# Mutating a nanobody against a DUF4426 domain-containing protein

A site that mixes aromatic and aliphatic side chains with polar groups poses two problems: a binder must cover the nonpolar surface, and it must supply partners for the hydrogen-bonding groups it shields from water. The target here, a DUF4426 domain-containing protein from Gammaproteobacteria, presented such a site across its β-strands and adjoining helical residues. All structures were modelled, and each outcome reflects a computed assessment of the interface rather than a measured affinity.

Target sequence: MSKFFLVNLIASIMLFSLPSQAEQKAQLGNYEVHYVAFNSTFIPAEVAKIYGLQRSRYNGLINITVLDSKSANKTPVAVNISGTARNLIGNQKNLEFKEIREGESIYYIAELRHSNEETFRFKLTIDDGKSQQLLEFQQKFYVD

Starting nanobody (VHH) sequence: EVQLVESGGGLVQAGGSLRLSCVASGIARWQNQYAWYRQPPGNERDWVATIAGQPPWEADSVKGRFTVSRDNAKNTLYLQMNSLEPEDTATYYCWDHWNPIWGQGTLVTVSS

Predicted structure:
Amino acid sequence: MSKFFLVNLIASIMLFSLPSQAEQKAQLGNYEVHYVAFNSTFIPAEVAKIYGLQRSRYNGLINITVLDSKSANKTPVAVNISGTARNLIGNQKNLEFKEIREGESIYYIAELRHSNEETFRFKLTIDDGKSQQLLEFQQKFYVD
Amino acid sequence: EVQLVESGGGLVQAGGSLRLSCVASGIARWQNQYAWYRQPPGNERDWVATIAGQPPWEADSVKGRFTVSRDNAKNTLYLQMNSLEPEDTATYYCWDHWNPIWGQGTLVTVSS
Repeated sequence: MSKFFLVNLIASIMLFSLPSQAEQKAQLGNYEVHYVAFNSTFIPAEVAKIYGLQRSRYNGLINITVLDSKSANKTPVAVNISGTARNLIGNQKNLEFKEIREGESIYYIAELRHSNEETFRFKLTIDDGKSQQLLEFQQKFYVD
Repeated sequence: EVQLVESGGGLVQAGGSLRLSCVASGIARWQNQYAWYRQPPGNERDWVATIAGQPPWEADSVKGRFTVSRDNAKNTLYLQMNSLEPEDTATYYCWDHWNPIWGQGTLVTVSS
């Protein structure tokens, strides 16, 4: 496999904007990647305390989980995630993902400050040490 | 407008199992912000489980015994409750954080 053009490794992008709910996941190479964004006020107080997260109307969270789609039980995979969030007027923020392990689970949370009805386009690189996969999605955030 | 309807509650003996369902209808802005809460008799509502990606988050008191899941095609949130204890007796509520709205609740009674 040619490794020189990593863009050629991009798998299908799931449609996100349908009125009925669809699963937010993408098949990227050998991985099933789950992604979701939500306001930090959705976090139960017990969870926020455990992870030292601040609940704020202006703080959003992005949760990424990478599963090995080739394993029988879709085993979680430790990866390096980097990337950006760009709003519609062009302001870009770098995301810092924290790895969280609970038992056998592995997932990644990044914080993103936002205004009401602010839309971000995310471009995330998921790097397992052998190859890189690109995850792109869009999310509108609300202040309530 | 979102509406939430819980079902599956009832009377069960300690050690037993129940599966609760929450069917969501209407238009939801952020269709991934659902949770289960419970209200024991005479007490406040307590958080039970939240599904916001994988894995779900679960309260320590139910971890290993309760499993939350969802079926997006049916717009339904599930709570599988195993190894039920009398302390699990409560009215169980589905919560849509974003609208915000509670369901009507479904009563679970666990007898000794």

Residues are numbered sequentially along each chain, not by an antibody scheme. Each design was made from the working design, the best obtained so far, and compared with it.

## 1. P55→M and W57→F

The CDR2 mutations P55→M and W57→F were together predicted to impair binding severely. In the starting nanobody, P55 lay against target S105 and Y107, while W57 contacted target F38, I43, V47, Y107 and I109 and hydrogen-bonded to Y107. Methionine removes proline's backbone constraint, and phenylalanine lacks the indole NH. The mutant could not be placed reliably, and the two effects could not be separated.

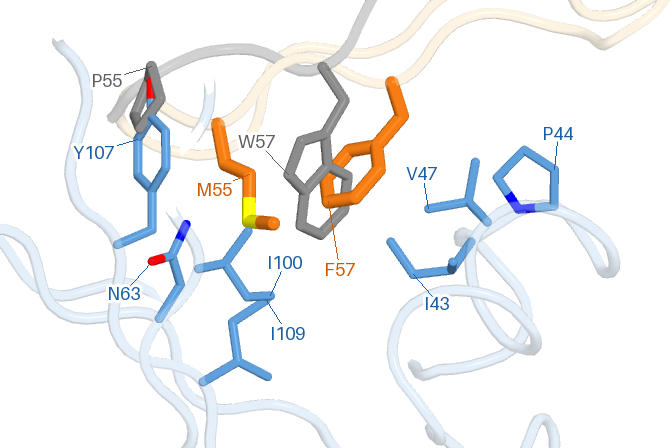
W57→F and P55→M near target I43, V47, Y107 and I109, with old side chains gray, new ones orange and target residues blue. In every panel, a dashed line is a polar contact in that particular model; the description keeps to bonds found in a majority of the models.

## 2. N32→E and W57→F

Pairing N32→E in CDR1 with W57→F was computed to be strongly unfavorable. Binder N32 had made no consistent target contact, whereas W57 had occupied the nonpolar patch around target I43 and Y107. No dependable binding mode emerged, so the added charge, the smaller ring or their combination could have been responsible.

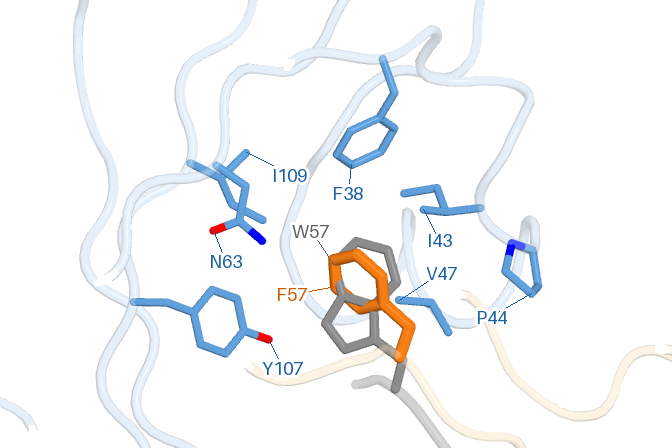
W57→F among target F38, I43, V47, Y107 and I109.

## 3. W30→E and Q31→D

Introducing W30→E and Q31→D into CDR1 was predicted to impair binding. Binder W30 had rested on target A37, F38, F141 and Y142, and Q31 had only grazed target P19. The mutant adopted a different pose in which E30 had no steady partner, and D31 formed a salt bridge with target R121 but sat near the like charge of E136. The new ion pair probably did not repay the lost aromatic burial.

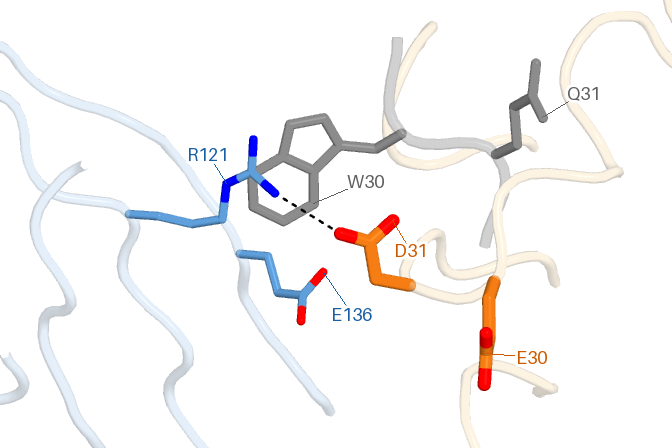
W30→E and Q31→D with target R121 and E136, the old binder superimposed on the new pose.

## 4. H97→T

A large predicted impairment followed H97→T in CDR3. The histidine had hydrogen-bonded to target T41 and lain against both T41 and F42. Threonine can also form hydrogen bonds, but it is shorter and has no ring, so it may have been unable to reach these partners. The mutant's placement was uncertain.

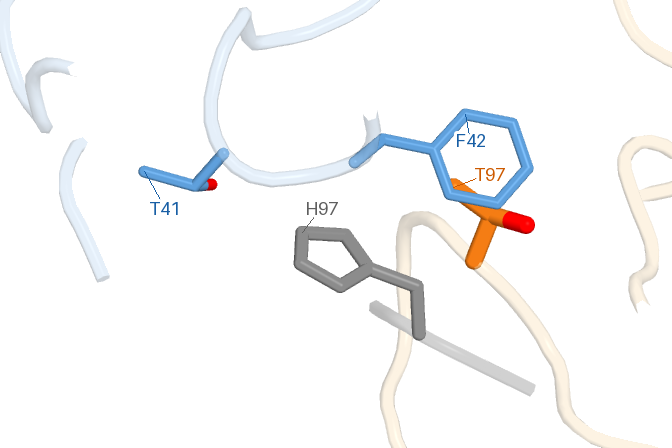
H97→T beside target T41 and F42, with the variant overlaid on the earlier pose.

## 5. R29→M

R29→M in CDR1 was computed to be highly unfavorable. Binder R29 had leaned on target Y142, and the mutant yielded no reliable complex. Methionine retains a long chain but loses the guanidinium group, which can interact well with aromatic rings. That contact alone did not readily explain so large an effect.

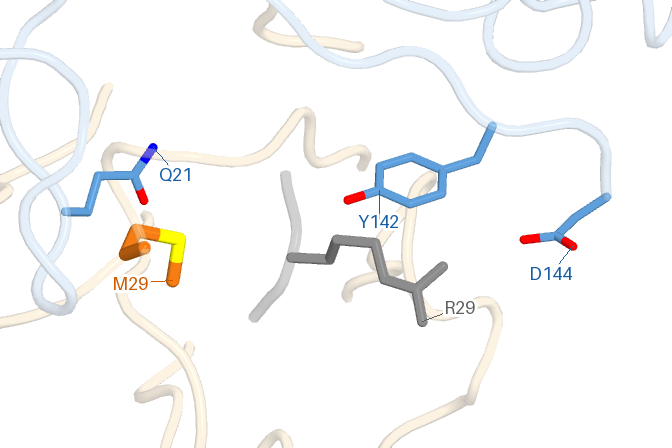
R29→M near target Q21, Y142 and D144, with the variant overlaid on the earlier pose.

## 6. W57→F and W98→R

W57→F in CDR2, combined with W98→R in CDR3, was predicted to improve binding. The pose shifted: F57 kept target I43 and Y107 and reached Y51, but gave up tryptophan's hydrogen bond and its contacts with F38, V47 and I109. Binder W98 had touched target N39 and Y142, of which R98 retained Y142.

Elsewhere, binder P55 gained a backbone hydrogen bond to target Y107, and binder D60 approached the like charge of target E102. Packing of binder W47 against target E46, and of binder Q54 against target T65, was lost. Because W57→F also appeared in designs 1 and 2, its effect may depend on the accompanying mutation, and neither change could be credited alone. Both were carried into the working design.

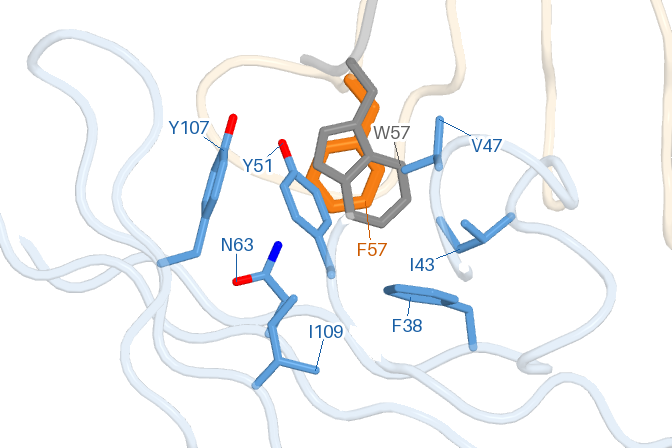
W57→F among target F38, I43, V47, Y51 and Y107.

## 7. R98→I

Changing the same CDR3 position again, R98→I, was computed to be favorable. The arginine's contact with target Y142 disappeared, and isoleucine only brushed target N39. Binder Q33, however, gained a hydrogen bond to the backbone of N39. The benefit may therefore have been indirect, with a smaller, neutral residue letting CDR1 settle against the strand. I98 was retained.

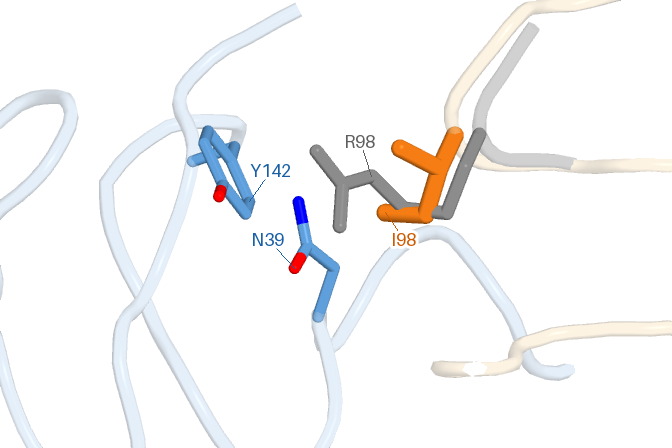
R98→I with target N39 and Y142.

## 8. A52→N and F57→S

The CDR2 pair A52→N and F57→S was predicted to impair binding greatly. Binder A52 had sat against target F38 and F42, with a backbone hydrogen bond to N63, and F57 had covered target I43, Y51 and Y107. Both mutations put polar groups where nonpolar surfaces had met. This plausibly explained why no convincing pose was found, although their individual costs were unknown.

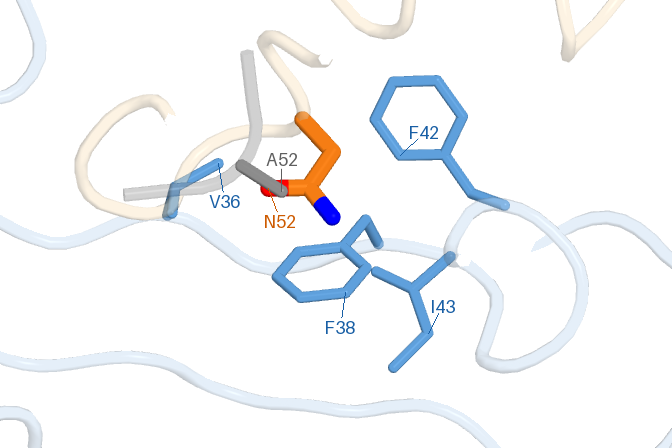
A52→N near target V36, F38, F42 and I43, with the variant overlaid on the earlier pose.

## 9. P55→G and P56→Y

Replacing consecutive CDR2 prolines, P55→G and P56→Y, was computed to be very unfavorable. Binder P55 had contacted target S105 and Y107 and made a backbone hydrogen bond to the latter, which P56 touched only lightly. The mutant had no well-defined placement. Losing both rings, one to flexible glycine, may have loosened the turn facing Y107.

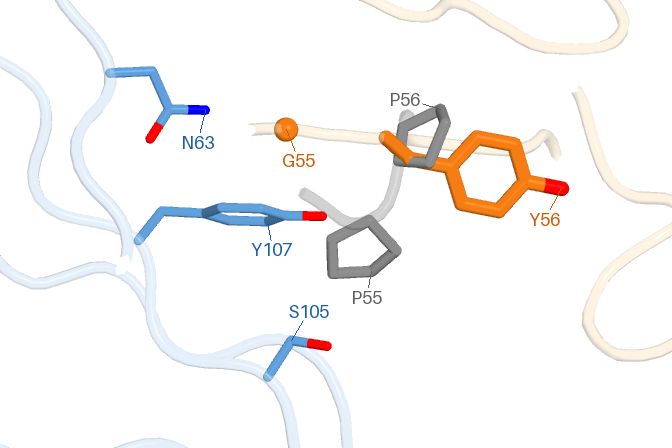
P55→G and P56→Y near target N63, S105 and Y107, with the variant overlaid on the earlier pose.

## 10. Q54→I

With Q54→I in CDR2, predicted binding was sharply impaired. The glutamine had lain against target H34 and made a backbone hydrogen bond to T65. Isoleucine could in principle keep a backbone bond, but its β-branched, nonpolar side chain may have fitted poorly on this polar part of the sheet. No trustworthy model of the complex was available to confirm this.

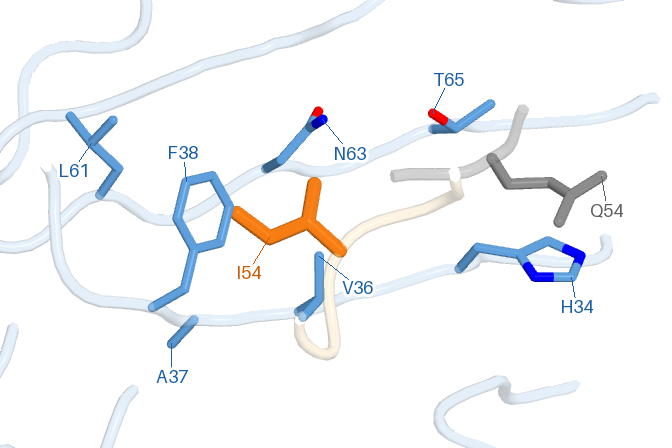
Q54→I near target H34, V36, N63 and T65, with the variant overlaid on the earlier pose.

## 11. Q33→A

The CDR1 mutation Q33→A was computed to be strongly unfavorable. Binder Q33 had packed against target F38, N39 and F42 and formed hydrogen bonds with N39, including its backbone. Alanine has neither the reach nor the amide for these roles. The mutant's uncertain placement suggested that this glutamine served as an anchor.

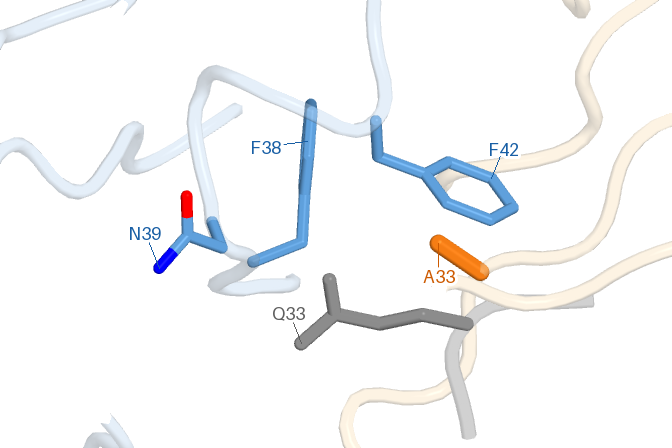
Q33→A with target F38, N39 and F42.

## 12. G53→L

G53→L in CDR2 was predicted to impair binding severely. The glycine had made only glancing contact with target V36 and N63, yet the leucine variant could not be positioned with confidence. There may have been no room for a side chain, or the loop may have required backbone angles that glycine adopts most easily.

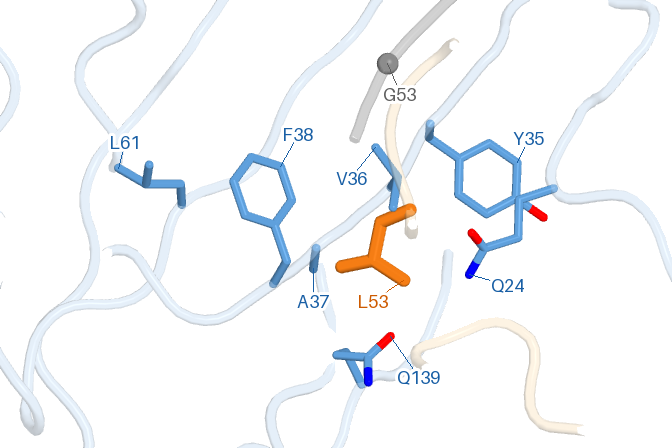
G53→L near target Y35, V36, A37 and F38, with the variant overlaid on the earlier pose.

## 13. G53→Y

An aromatic residue at the same position, G53→Y, was computed to be highly unfavorable. Glycine's light contact with target V36 and N63 again gave way to an unresolved binding mode. Since leucine and tyrosine differ in shape and polarity, their shared outcome pointed to bulk or backbone geometry as the likely cause.

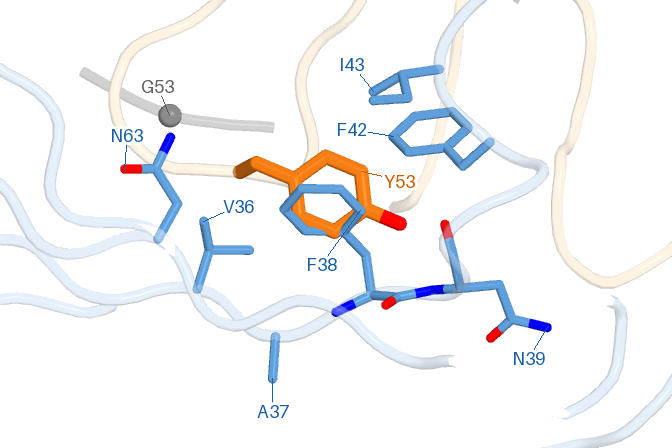
G53→Y near target V36, F38, F42 and N63, with the variant overlaid on the earlier pose.

## 14. Q33→A and F57→M

Together, Q33→A and F57→M were predicted to impair binding greatly. They removed the amide bonded to target N39 and the ring lying against target I43, Y51 and Y107, and no reliable pose remained. Q33→A had been very unfavorable alone, so this design said little about methionine at binder position 57.

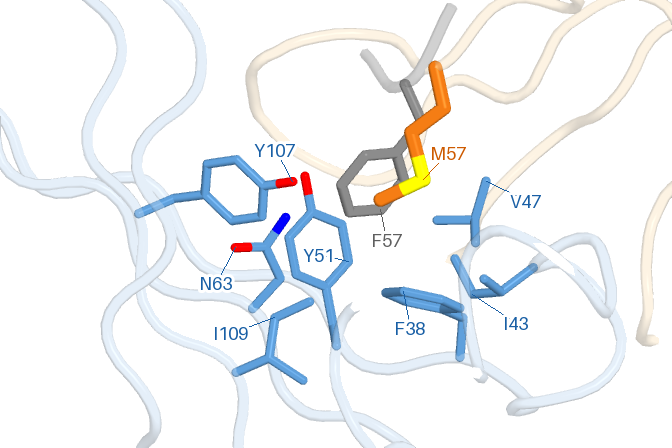
F57→M among target I43, V47, Y51 and Y107.

## 15. P56→T

P56→T in CDR2 was predicted to improve binding. Where proline had only skimmed target Y107, threonine formed a backbone hydrogen bond to it. Replacing proline frees a backbone NH and relaxes the turn, either of which could have enabled that bond.

Binder N32 gained contact with target V36, and framework W47 regained target E46. Binder Q54 exchanged its backbone hydrogen bond to target T65 for one through its side chain. Meanwhile, binder A52 lost its backbone bond to target N63, and binder P55 lost contact with target S105. T56 joined the working design.

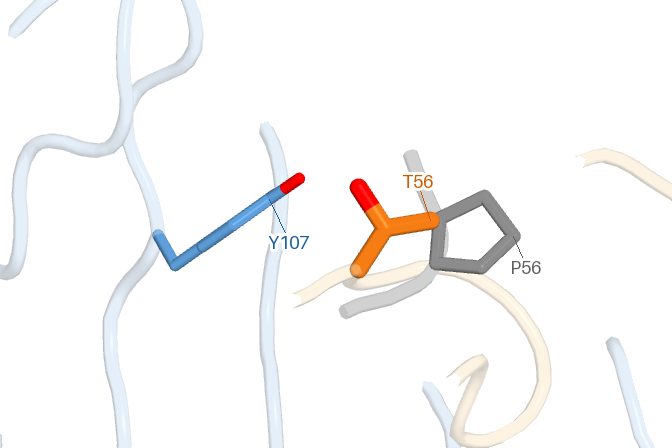
P56→T beside target Y107.

## 16. H97→T

In the updated working design, H97→T was computed to be strongly unfavorable. Binder H97 had still hydrogen-bonded to target T41 and rested on F42, and the mutant could not be placed dependably. The agreement with design 4 suggested that histidine's reach and ring mattered in both backgrounds.

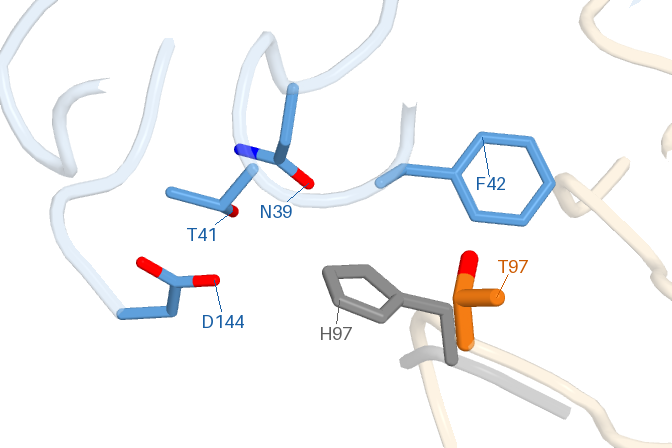
H97→T near target N39, T41 and F42, with the variant overlaid on the earlier pose.

## The final design and the target's preferences

Design 15 was the best overall, carrying P56→T, W57→F and W98→I relative to the start. It was predicted to bind far better than the starting nanobody, and its interface was modelled with confidence.

Final sequence: EVQLVESGGGLVQAGGSLRLSCVASGIARWQNQYAWYRQPPGNERDWVATIAGQPTFEADSVKGRFTVSRDNAKNTLYLQMNSLEPEDTATYYCWDHINPIWGQGTLVTVSS

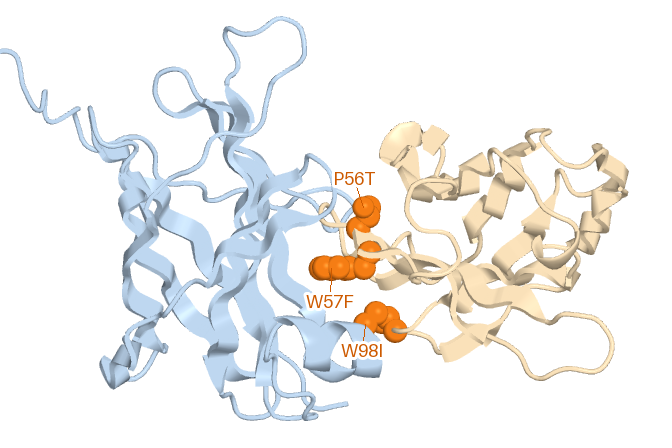
The final complex, with the target pale blue, the binder pale orange and side chains that differ from the start as orange spheres.

The predictions favored nonpolar cover for the target's hydrophobic surface. The aromatic ring of binder F57 met target I43, V47, Y51 and Y107, small A52 fitted against target F38 and F42, and P55 lay on target F38, N63 and Y107. Binder T50 contacted target F42, framework W47 covered target P44, E46 and V47, and framework K63 formed a salt bridge with target E102, although these three positions were never varied.

Around that surface, the models favored well-placed polar groups: long amides at binder Q33 and Q54 for target N39 and T65, an imidazole at H97 for target T41, and the T56 backbone for target Y107. Binder N32 also hydrogen-bonded to the backbone of target A37. Glycine was preferred at binder position 53, and isoleucine over arginine at 98.

The predictions argued against bulk at binder position 53, shortening Q33 or H97, isoleucine at 54 and, in the starting pose, methionine at 29. On the less specific evidence of paired mutations, they also disfavored acidic residues in CDR1, polar replacements at 52 and 57, and loss of P55.